# Edits to a minibinder against a Mydovirus DUF2829 domain-containing protein

The surface that the binder covers on its target, a DUF2829 domain-containing protein from Mydovirus, is a largely hydrophobic patch of strands. The loops around it supply a methionine, a terminal tryptophan and several polar groups. The binder is an 88-residue miniprotein that meets this surface with its first two helices.

Target sequence: MKNVNALLEKAEKLVWAEIEKKVTKILLNERNAARGFICCMGGYFWIDSNGDAIDDRAWMNPVFNIFDKYDDAFKLTGIGWRWDLVNGEVVKTTDW

Starting binder sequence: QNNFKVYAKIVEKNLDAYRGYQAKGDSERALGLLRHALKHVRKIREEPEVDSARLRRLAASFLEVAKSAPPEDRAVLEQIARELLEIA

Folding the sequences together gives this model.
């Protein structure tokens, strides 16, 4: 029991680390014209440079695929996270 | 700074997910999505600029879903619609 729970917590941390890595890479790629990424209860989507919420472009899929695969196991959309591109840097905020 | 588009999108996604979880029979998650939507409607109230036509369309969507919803869900769906219309 304790060993299984520790493995699950470690696995979840690795999933979040991969999400953050891919979100950061996508936001820093100026060709995507992305300003942010949001996950929260009920959904996840990107924010473009005009402030519009978008979810239908191919460059978004590497992150969406992680949510599609792991959300049931770890309830990734149960936690409100937002990554924004601010002055060339990716800023993560929690519980918004 | 204008977060209206973000909050409106969250409310829209919450209604879609609600319908999905209701179809699966997951009433607890379905109701949780409505509460999350209501939280974000209240965030929209604080925004300096909104799109009133979008809010009215969104309220209409909530009212349409409310017509066939269980009584507890219907009350929350209607409250969300009322609060959207009050902002619009």
């Amino acid at each position: 029991m304790k060993n299984v729970n520790a493995l699950l917590e470690k696995a979840e941390k690795l999933v979040w680390a991969e999400i953050e890595k891919k979100v950061t890479k996508i936001l820093l790629n100026e060709r995507n014209a992305a300003r942010g990424f949001i996950c929260c209860m009920g959904g996840y989507f990107w924010i473009d440079s005009n402030g519009d919420a978008i979810d239908d472009r191919a460059w978004m899929n590497p992150v969406f695929n992680i949510f599609d695969k792991y959300d049931d196991a770890f309830k990734l959309t149960g936690i409100g996270w937002r990554w924004d591109l601010v002055n060339g840097e990716v800023v993560k905020t929690t519980d918004w | 700074q204008n977060n209206f588009k973000v909050y409106a999108k969250i409310v829209e996604k919450n209604l879609d997910a609600y319908r999905g979880y209701q179809a699966k029979g997951d009433s607890e998650r379905a109701l949780g999505l409505l509460r999350h939507a209501l939280k974000h409607v209240r965030k929209i109230r604080e925004e300096p600029e909104v799109d009133s036509a979008r809010l009215r369309r969104l309220a209409a969507s909530f009212l349409e879903v409310a017509k066939s919803a269980p009584p507890e869900d219907r009350a929350v769906l209607e409250q969300i619609a009322r609060e959207l219309l009050e902002i619009a």

Every structure and binding outcome described here comes from computational prediction, not from measurement.

In the starting design, binder helix 1 lays V6, K9, I10 and K13 across target I38, C40, F45 and I47, while binder K5 forms a salt bridge with target D52. Helix 2 covers target M41 with L33 and H36. Each candidate is made from, and compared with, the current lead, meaning the best design so far. Target residues are always labelled as such, and all others belong to the binder.

## 1. H40->M

The H40->M edit in helix 2 is predicted to be tolerated, and the starting design remains the current lead. Histidine only grazes target W96, whereas the flexible methionine rests against its indole ring. That added contact brings no net benefit, and elsewhere K5 no longer packs against target D52.

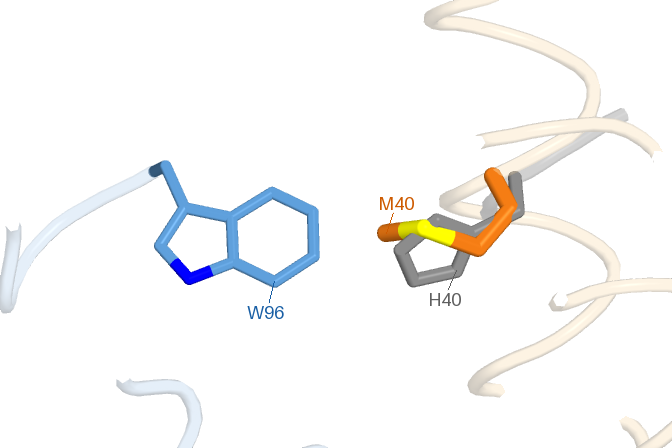
H40->M beside target W96, with the old side chain in gray, the new one in orange and the target in blue. The close-ups each come from a single predicted structure, whose polar contacts are dashed; the text follows the consensus of the predictions, so the two can differ.

## 2. K5->Y/I10->F/K13->N/H36->F

The candidate carrying K5->Y/I10->F/K13->N/H36->F is predicted to bind far more weakly and is dropped. It cannot be placed reliably on the target, so its new contacts are unknown. The edits remove the charge that pairs with target D52, shorten a side chain on target F45 and enlarge two residues next to target C40. None can be blamed individually from this result.

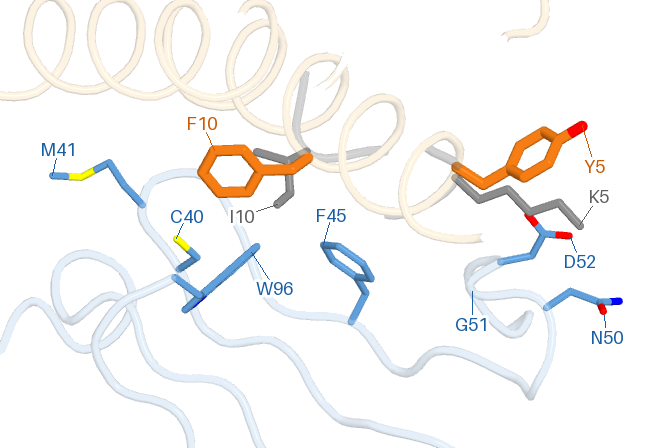
I10->F and K5->Y, shown with target C40, F45, D52 and W96.

## 3. K9->L

With K9->L in helix 1, predicted binding is essentially unchanged, and the edit is not kept. Leucine lies against target F45 and A53 just as lysine does, which suggests that the hydrocarbon part of lysine matters more here than its charge. Elsewhere, K5 gains a hydrogen bond to the backbone of target N50 and K43 reaches target W96, while V6 loses contact with target I47.

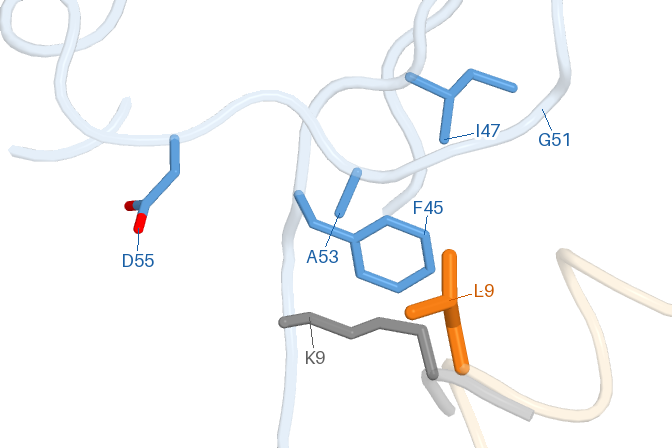
K9->L with target F45, I47 and A53.

## 4. I10->F

On its own, I10->F is predicted to be severely damaging, so isoleucine stays. I10 sits in the middle of the hydrophobic patch, touching target C40, F45 and W96, and with phenylalanine no dependable binding arrangement emerges. The rigid ring is probably too large for this space. This edit could be enough to explain candidate 2.

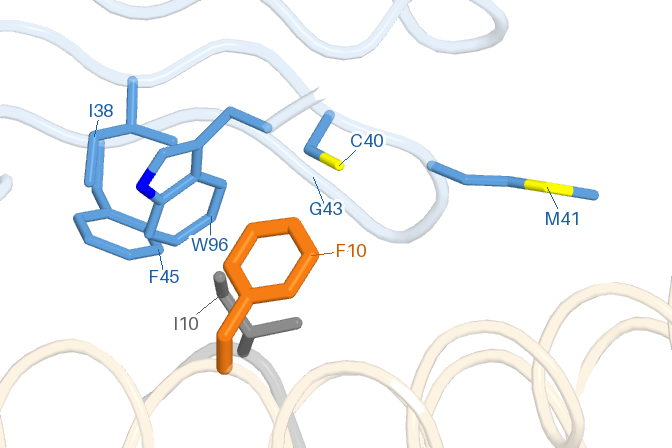
I10->F among target I38, C40, F45 and W96.

## 5. V6->A/K9->M/I10->F/A17->G

Combining V6->A/K9->M/I10->F/A17->G gives a candidate predicted to bind more weakly, and it is set aside. Its position on the target is uncertain. Besides repeating the phenylalanine, it trims V6, which contacts target I38 and I47, and removes the methyl group that A17 rests on target G42. Glycine also tends to loosen helices. The accompanying edits evidently do not fully offset F10.

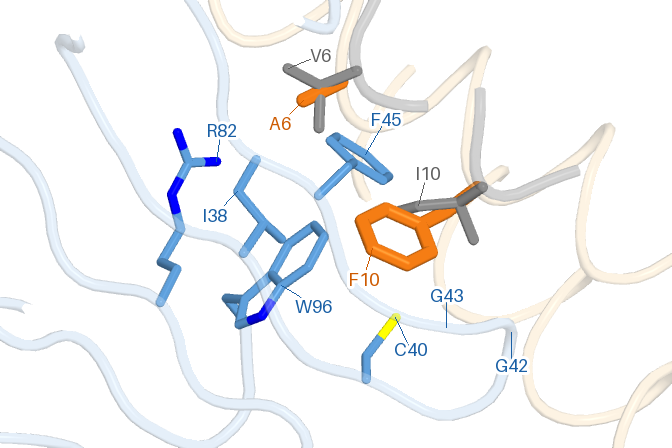
I10->F and V6->A with target I38, C40, F45, R82 and W96.

## 6. I10->M

The I10->M candidate is predicted to bind more weakly than the current lead and is not retained. Methionine still reaches target C40, F45 and W96, but H36 on helix 2 loses its contact with target C40. Together with the phenylalanine result, this suggests that position 10 suits a compact, branched side chain that leaves room for its neighbours.

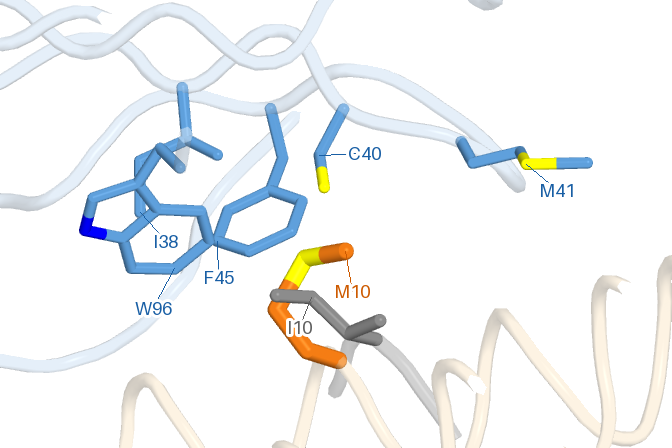
I10->M with target C40, M41, F45 and W96.

## 7. R29->Q

In helix 2, R29->Q is predicted to be tolerated without improving on the current lead. Arginine sits near the similarly positive target K75, and neutral glutamine removes that pairing while only brushing target M41. H36 gains a contact with target W96, and A17 loses one with target G42. Any repulsion relieved appears to be minor.

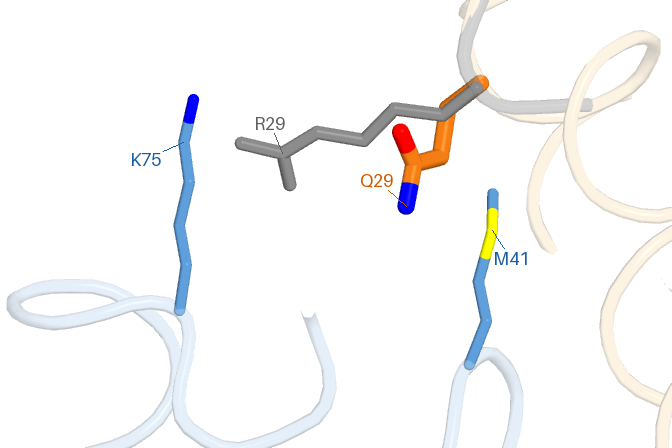
R29->Q near target M41 and K75.

## 8. R29->E

Reversing the charge with R29->E leaves predicted binding about the same, and arginine is retained. Glutamate could in principle attract target K75, but it makes no consistent contact with the target. Positive, neutral and negative residues all fare alike here, probably because the position lies at the rim, where water screens charges.

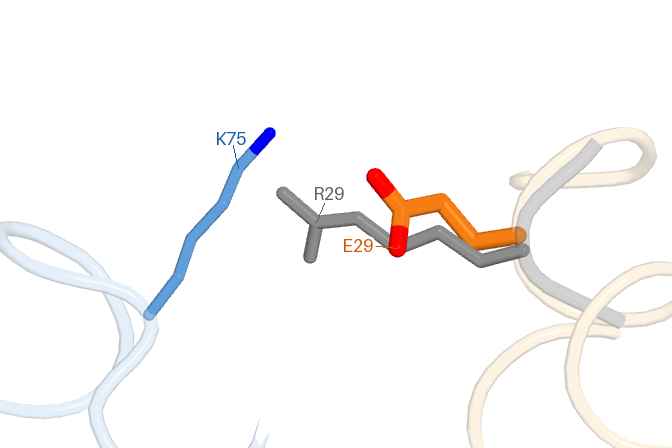
R29->E and target K75.

## 9. K5->V/K13->E/N14->Q/G32->A

Together, K5->V/K13->E/N14->Q/G32->A are predicted to be highly damaging, and none is carried forward. The modelled complex is too uncertain to show new contacts. Valine cannot form the salt bridge to target D52, and the longer glutamine may disturb the hydrogen bond from N14 to the backbone of target M41. The edits beside target F45 (position 13) and target M41 (position 32) may also contribute.

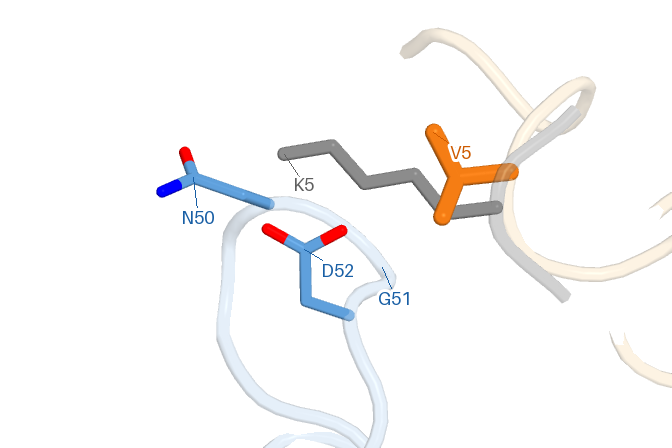
K5->V with target N50, G51 and D52.

## 10. K13->N

The single edit K13->N is predicted to be advantageous, and this candidate becomes the current lead. Lysine in helix 1 leans on target F45, whereas the shorter asparagine only skims target G42, G43 and F45. K5 gains a hydrogen bond to the backbone of target N50, and A17 loses contact with target G42. A small neutral residue may fit better beside these glycines, although the contacts do not clearly explain the gain.

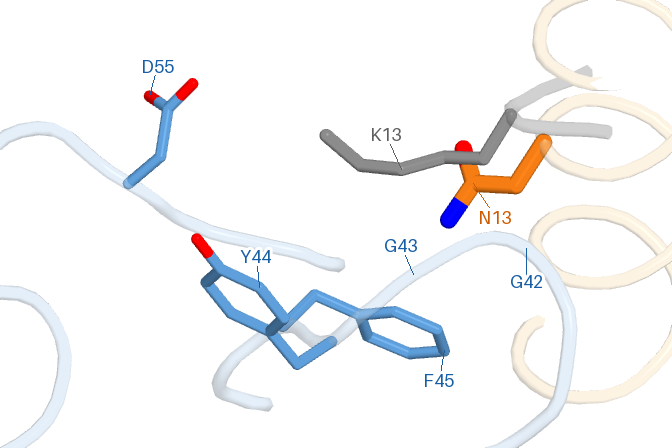
K13->N with target G42, G43 and F45.

## 11. K5->H

With K5->H, the binder is predicted to bind more weakly, so lysine is kept. In the current lead, this helix 1 residue hydrogen-bonds to the backbone of target N50, lies along target G51 and D52, and pairs with the aspartate's charge. Histidine keeps only the contact with target G51. Being shorter and mostly uncharged, it probably cannot fasten this loop as lysine does.

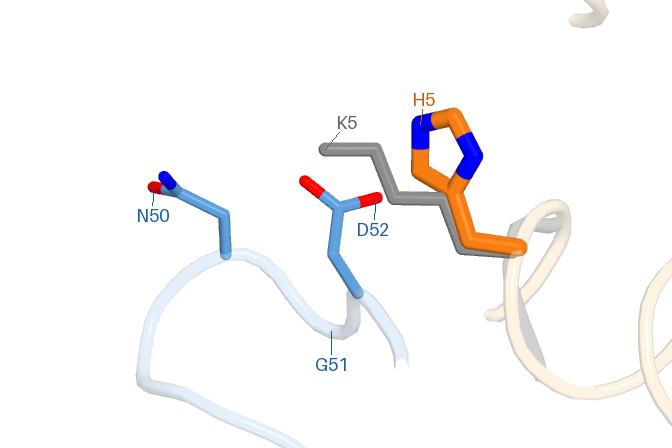
K5->H beside target N50, G51 and D52.

## 12. G32->F

The helix 2 edit G32->F is predicted to be damaging and is discarded. Glycine hardly reaches target M41, while phenylalanine presses directly against it. The added contact does not account for the loss. One possibility is that a large ring crowds a methionine already covered by L33 and H36.

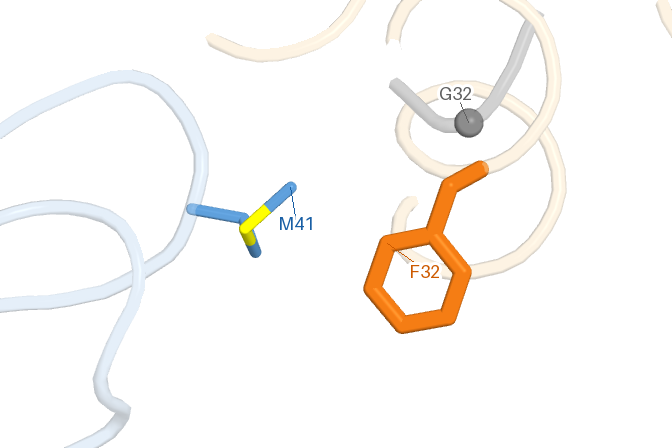
G32->F next to target M41.

## 13. H40->F

The H40->F candidate is predicted to bind more tightly and takes over as the current lead, with N13 retained. In the preceding lead, histidine already rests on target W96, and phenylalanine keeps the same partner. The gain may therefore reflect the quality of the contact: a flat, nonpolar ring plausibly suits the indole better than polar histidine or the flexible methionine of candidate 1.

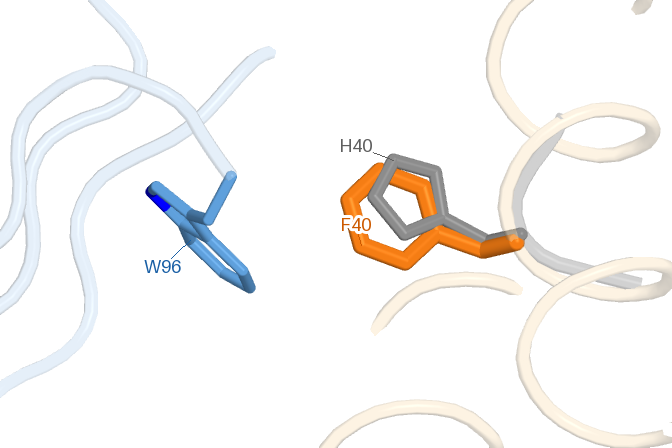
H40->F next to target W96.

## 14. K5->R/K9->I/H36->F/F40->W

For K5->R/K9->I/H36->F/F40->W, the prediction is much weaker binding, and the current lead stands. The contacts offer little explanation. R5 preserves the hydrogen bond to target N50 and the salt bridge to target D52, and I9 still covers target F45 and A53. F36 stays on target C40 and M41, and W40 on target W96. Added bulk may impair the fit even though the main partners persist.

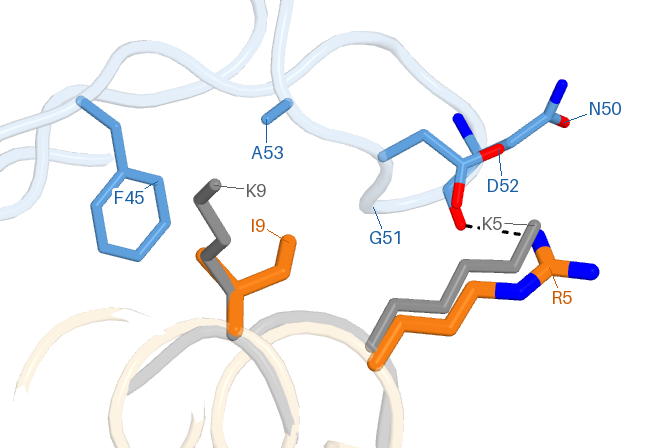
K5->R and K9->I with target F45, N50, G51, D52 and A53.

## 15. K9->N

Applied alone, K9->N is predicted to be damaging and is not adopted. Lysine spans target F45 and A53, but asparagine reaches only the phenylalanine. Since leucine keeps both contacts and is tolerated in candidate 3, reduced nonpolar coverage is a likelier cause than the loss of charge.

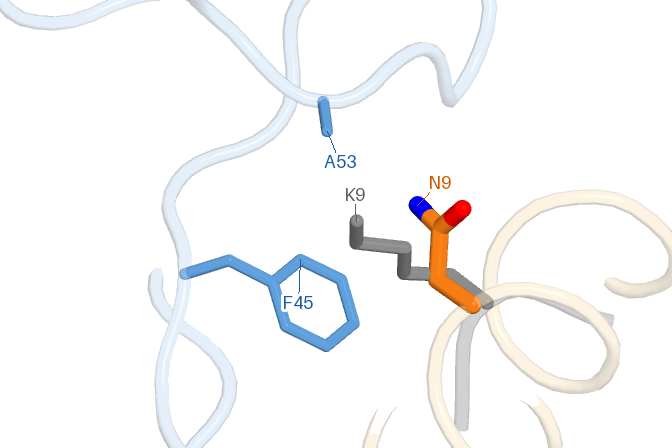
K9->N with target F45 and A53.

## 16. L33->E

The L33->E edit in helix 2 is predicted to be neutral, leaving the current lead in place. Glutamate maintains leucine's contact with target M41 and adds a hydrogen bond to the backbone of target G42, against which N13 now also settles. The cost of partly shielding a carboxylate from water may cancel the value of the new bond.

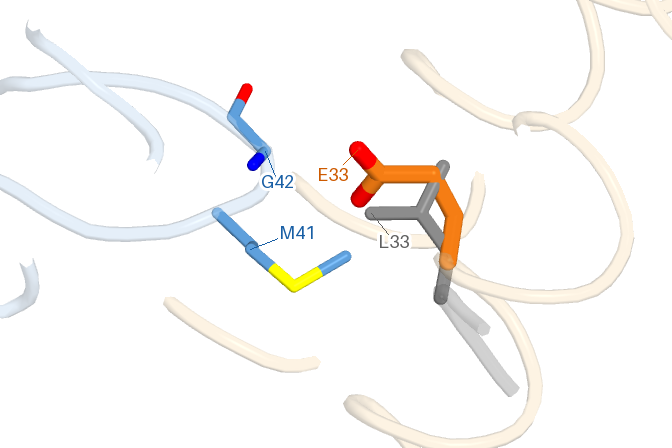
L33->E with target M41 and G42.

## 17. Y7->N/K9->N/I10->V/L33->E

The candidate with Y7->N/K9->N/I10->V/L33->E is predicted to bind more tightly, and all four edits pass into the current lead. In helix 1, N7 replaces tyrosine's packing against target W96 with a hydrogen bond. V10 keeps target C40 and F45 but gives up target W96, which N3 and V6 now touch. As in the single edits, N9 contacts target F45, E33 bonds to the backbone of target G42, and N13 rests on that glycine.

K9->N alone is unfavourable and L33->E alone is neutral, so the gain presumably involves position 7, position 10 or an interplay among the edits. Smaller side chains may let helix 1 settle differently around the tryptophan, but no candidate isolates this effect.

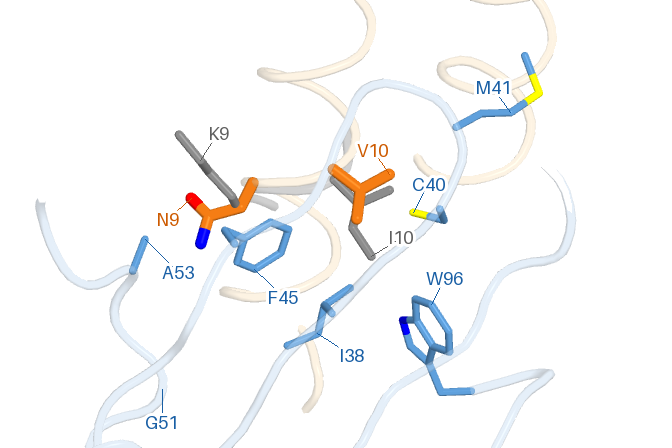
I10->V and K9->N with target C40, F45, A53 and W96.

## 18. N9->F/N14->F/H36->Y/K43->T

Introducing N9->F/N14->F/H36->Y/K43->T is predicted to be strongly damaging, and the edits are rejected. No trustworthy placement on the target results. Phenylalanine cannot reproduce the side-chain hydrogen bonding of N14, which engages the backbone of target M41, and threonine is probably too short to replace the bond from K43 to the backbone of target W96. Larger rings at positions 9 and 36 may also crowd target F45 and C40.

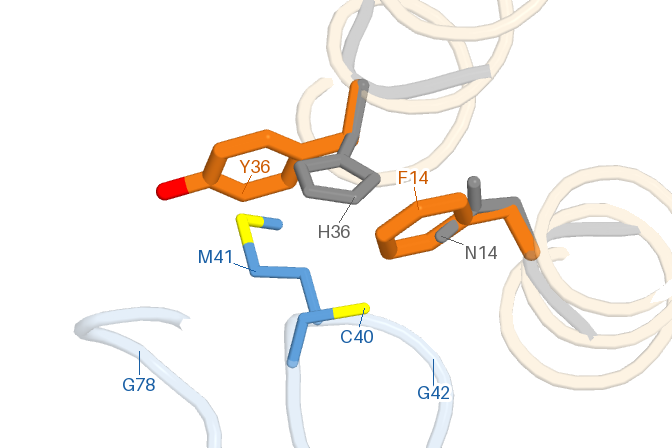
H36->Y and N14->F, laid onto the earlier design's pose, with target C40, M41 and G42.

## 19. N3->K/V10->I/E33->V/H36->Y

The N3->K/V10->I/E33->V/H36->Y candidate is predicted to bind far more weakly, so the current lead is unchanged. Its binding geometry is unresolved. In the loop before helix 1, lysine puts a positive charge where N3 hydrogen-bonds to target R82, and V33 cannot make glutamate's bond to target G42. I10 and Y36 both add bulk beside target C40. Isoleucine is accommodated in earlier leads, but the individual effects cannot be separated here.

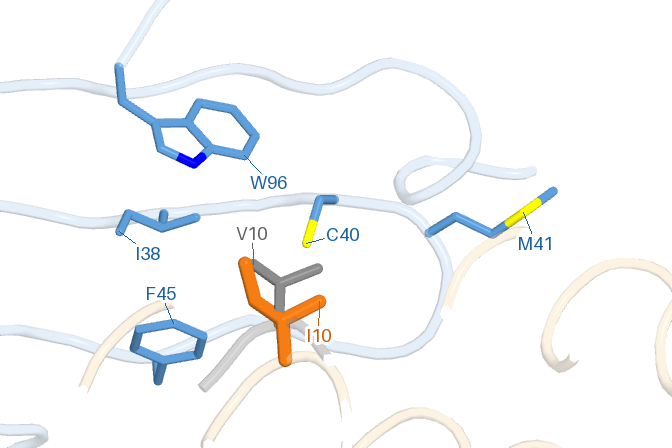
V10->I among target I38, C40, F45 and W96.

## The resulting design and what the target favours

The best design overall is candidate 17, which is predicted to bind far more tightly than the starting design and has a confidently modelled interface. It carries Y7->N/K9->N/I10->V/K13->N/L33->E/H40->F.

Final binder sequence: QNNFKVNANVVENNLDAYRGYQAKGDSERALGELRHALKFVRKIREEPEVDSARLRRLAASFLEVAKSAPPEDRAVLEQIARELLEIA

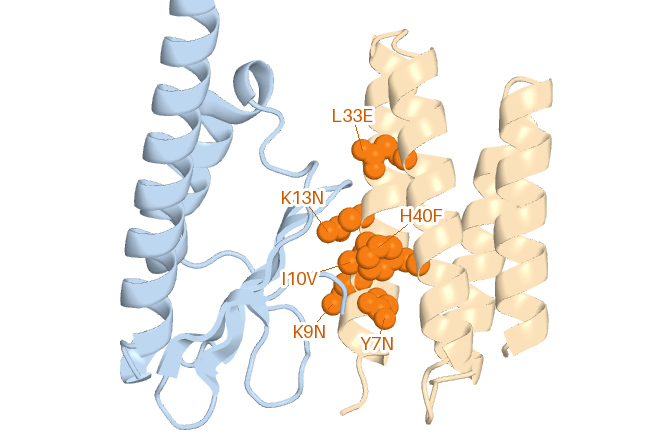
The whole final complex, with the target in pale blue, the binder in pale orange and the side chains that differ from the start as orange spheres.

The predictions favour compact hydrophobic residues at the centre of the interface: V6 over target I38 and I47, and valine or isoleucine at position 10 over target C40 and F45. Target W96 is a second focus, where phenylalanine is the preferred residue tried at position 40, and N7 and K43 supply hydrogen bonds.

Around this core, the favoured design uses polar side chains, often directed at the target's backbone. K5 holds target N50 and D52, and N3 meets target R82. The short N13, with N14, E33 and H36, surrounds target M41 and G42. Position 29 is indifferent to the charges tried, while the best choice at position 9 appears to depend on its neighbours.

The predictions argue against phenylalanine or methionine at position 10, a large ring at position 32, and loss of the long, positive side chain at position 5. Every candidate that replaces N14 or H36 also fares much worse, though always alongside other edits, so keeping them is a precaution. Overall, the models favour a close, uncrowded fit over added bulk.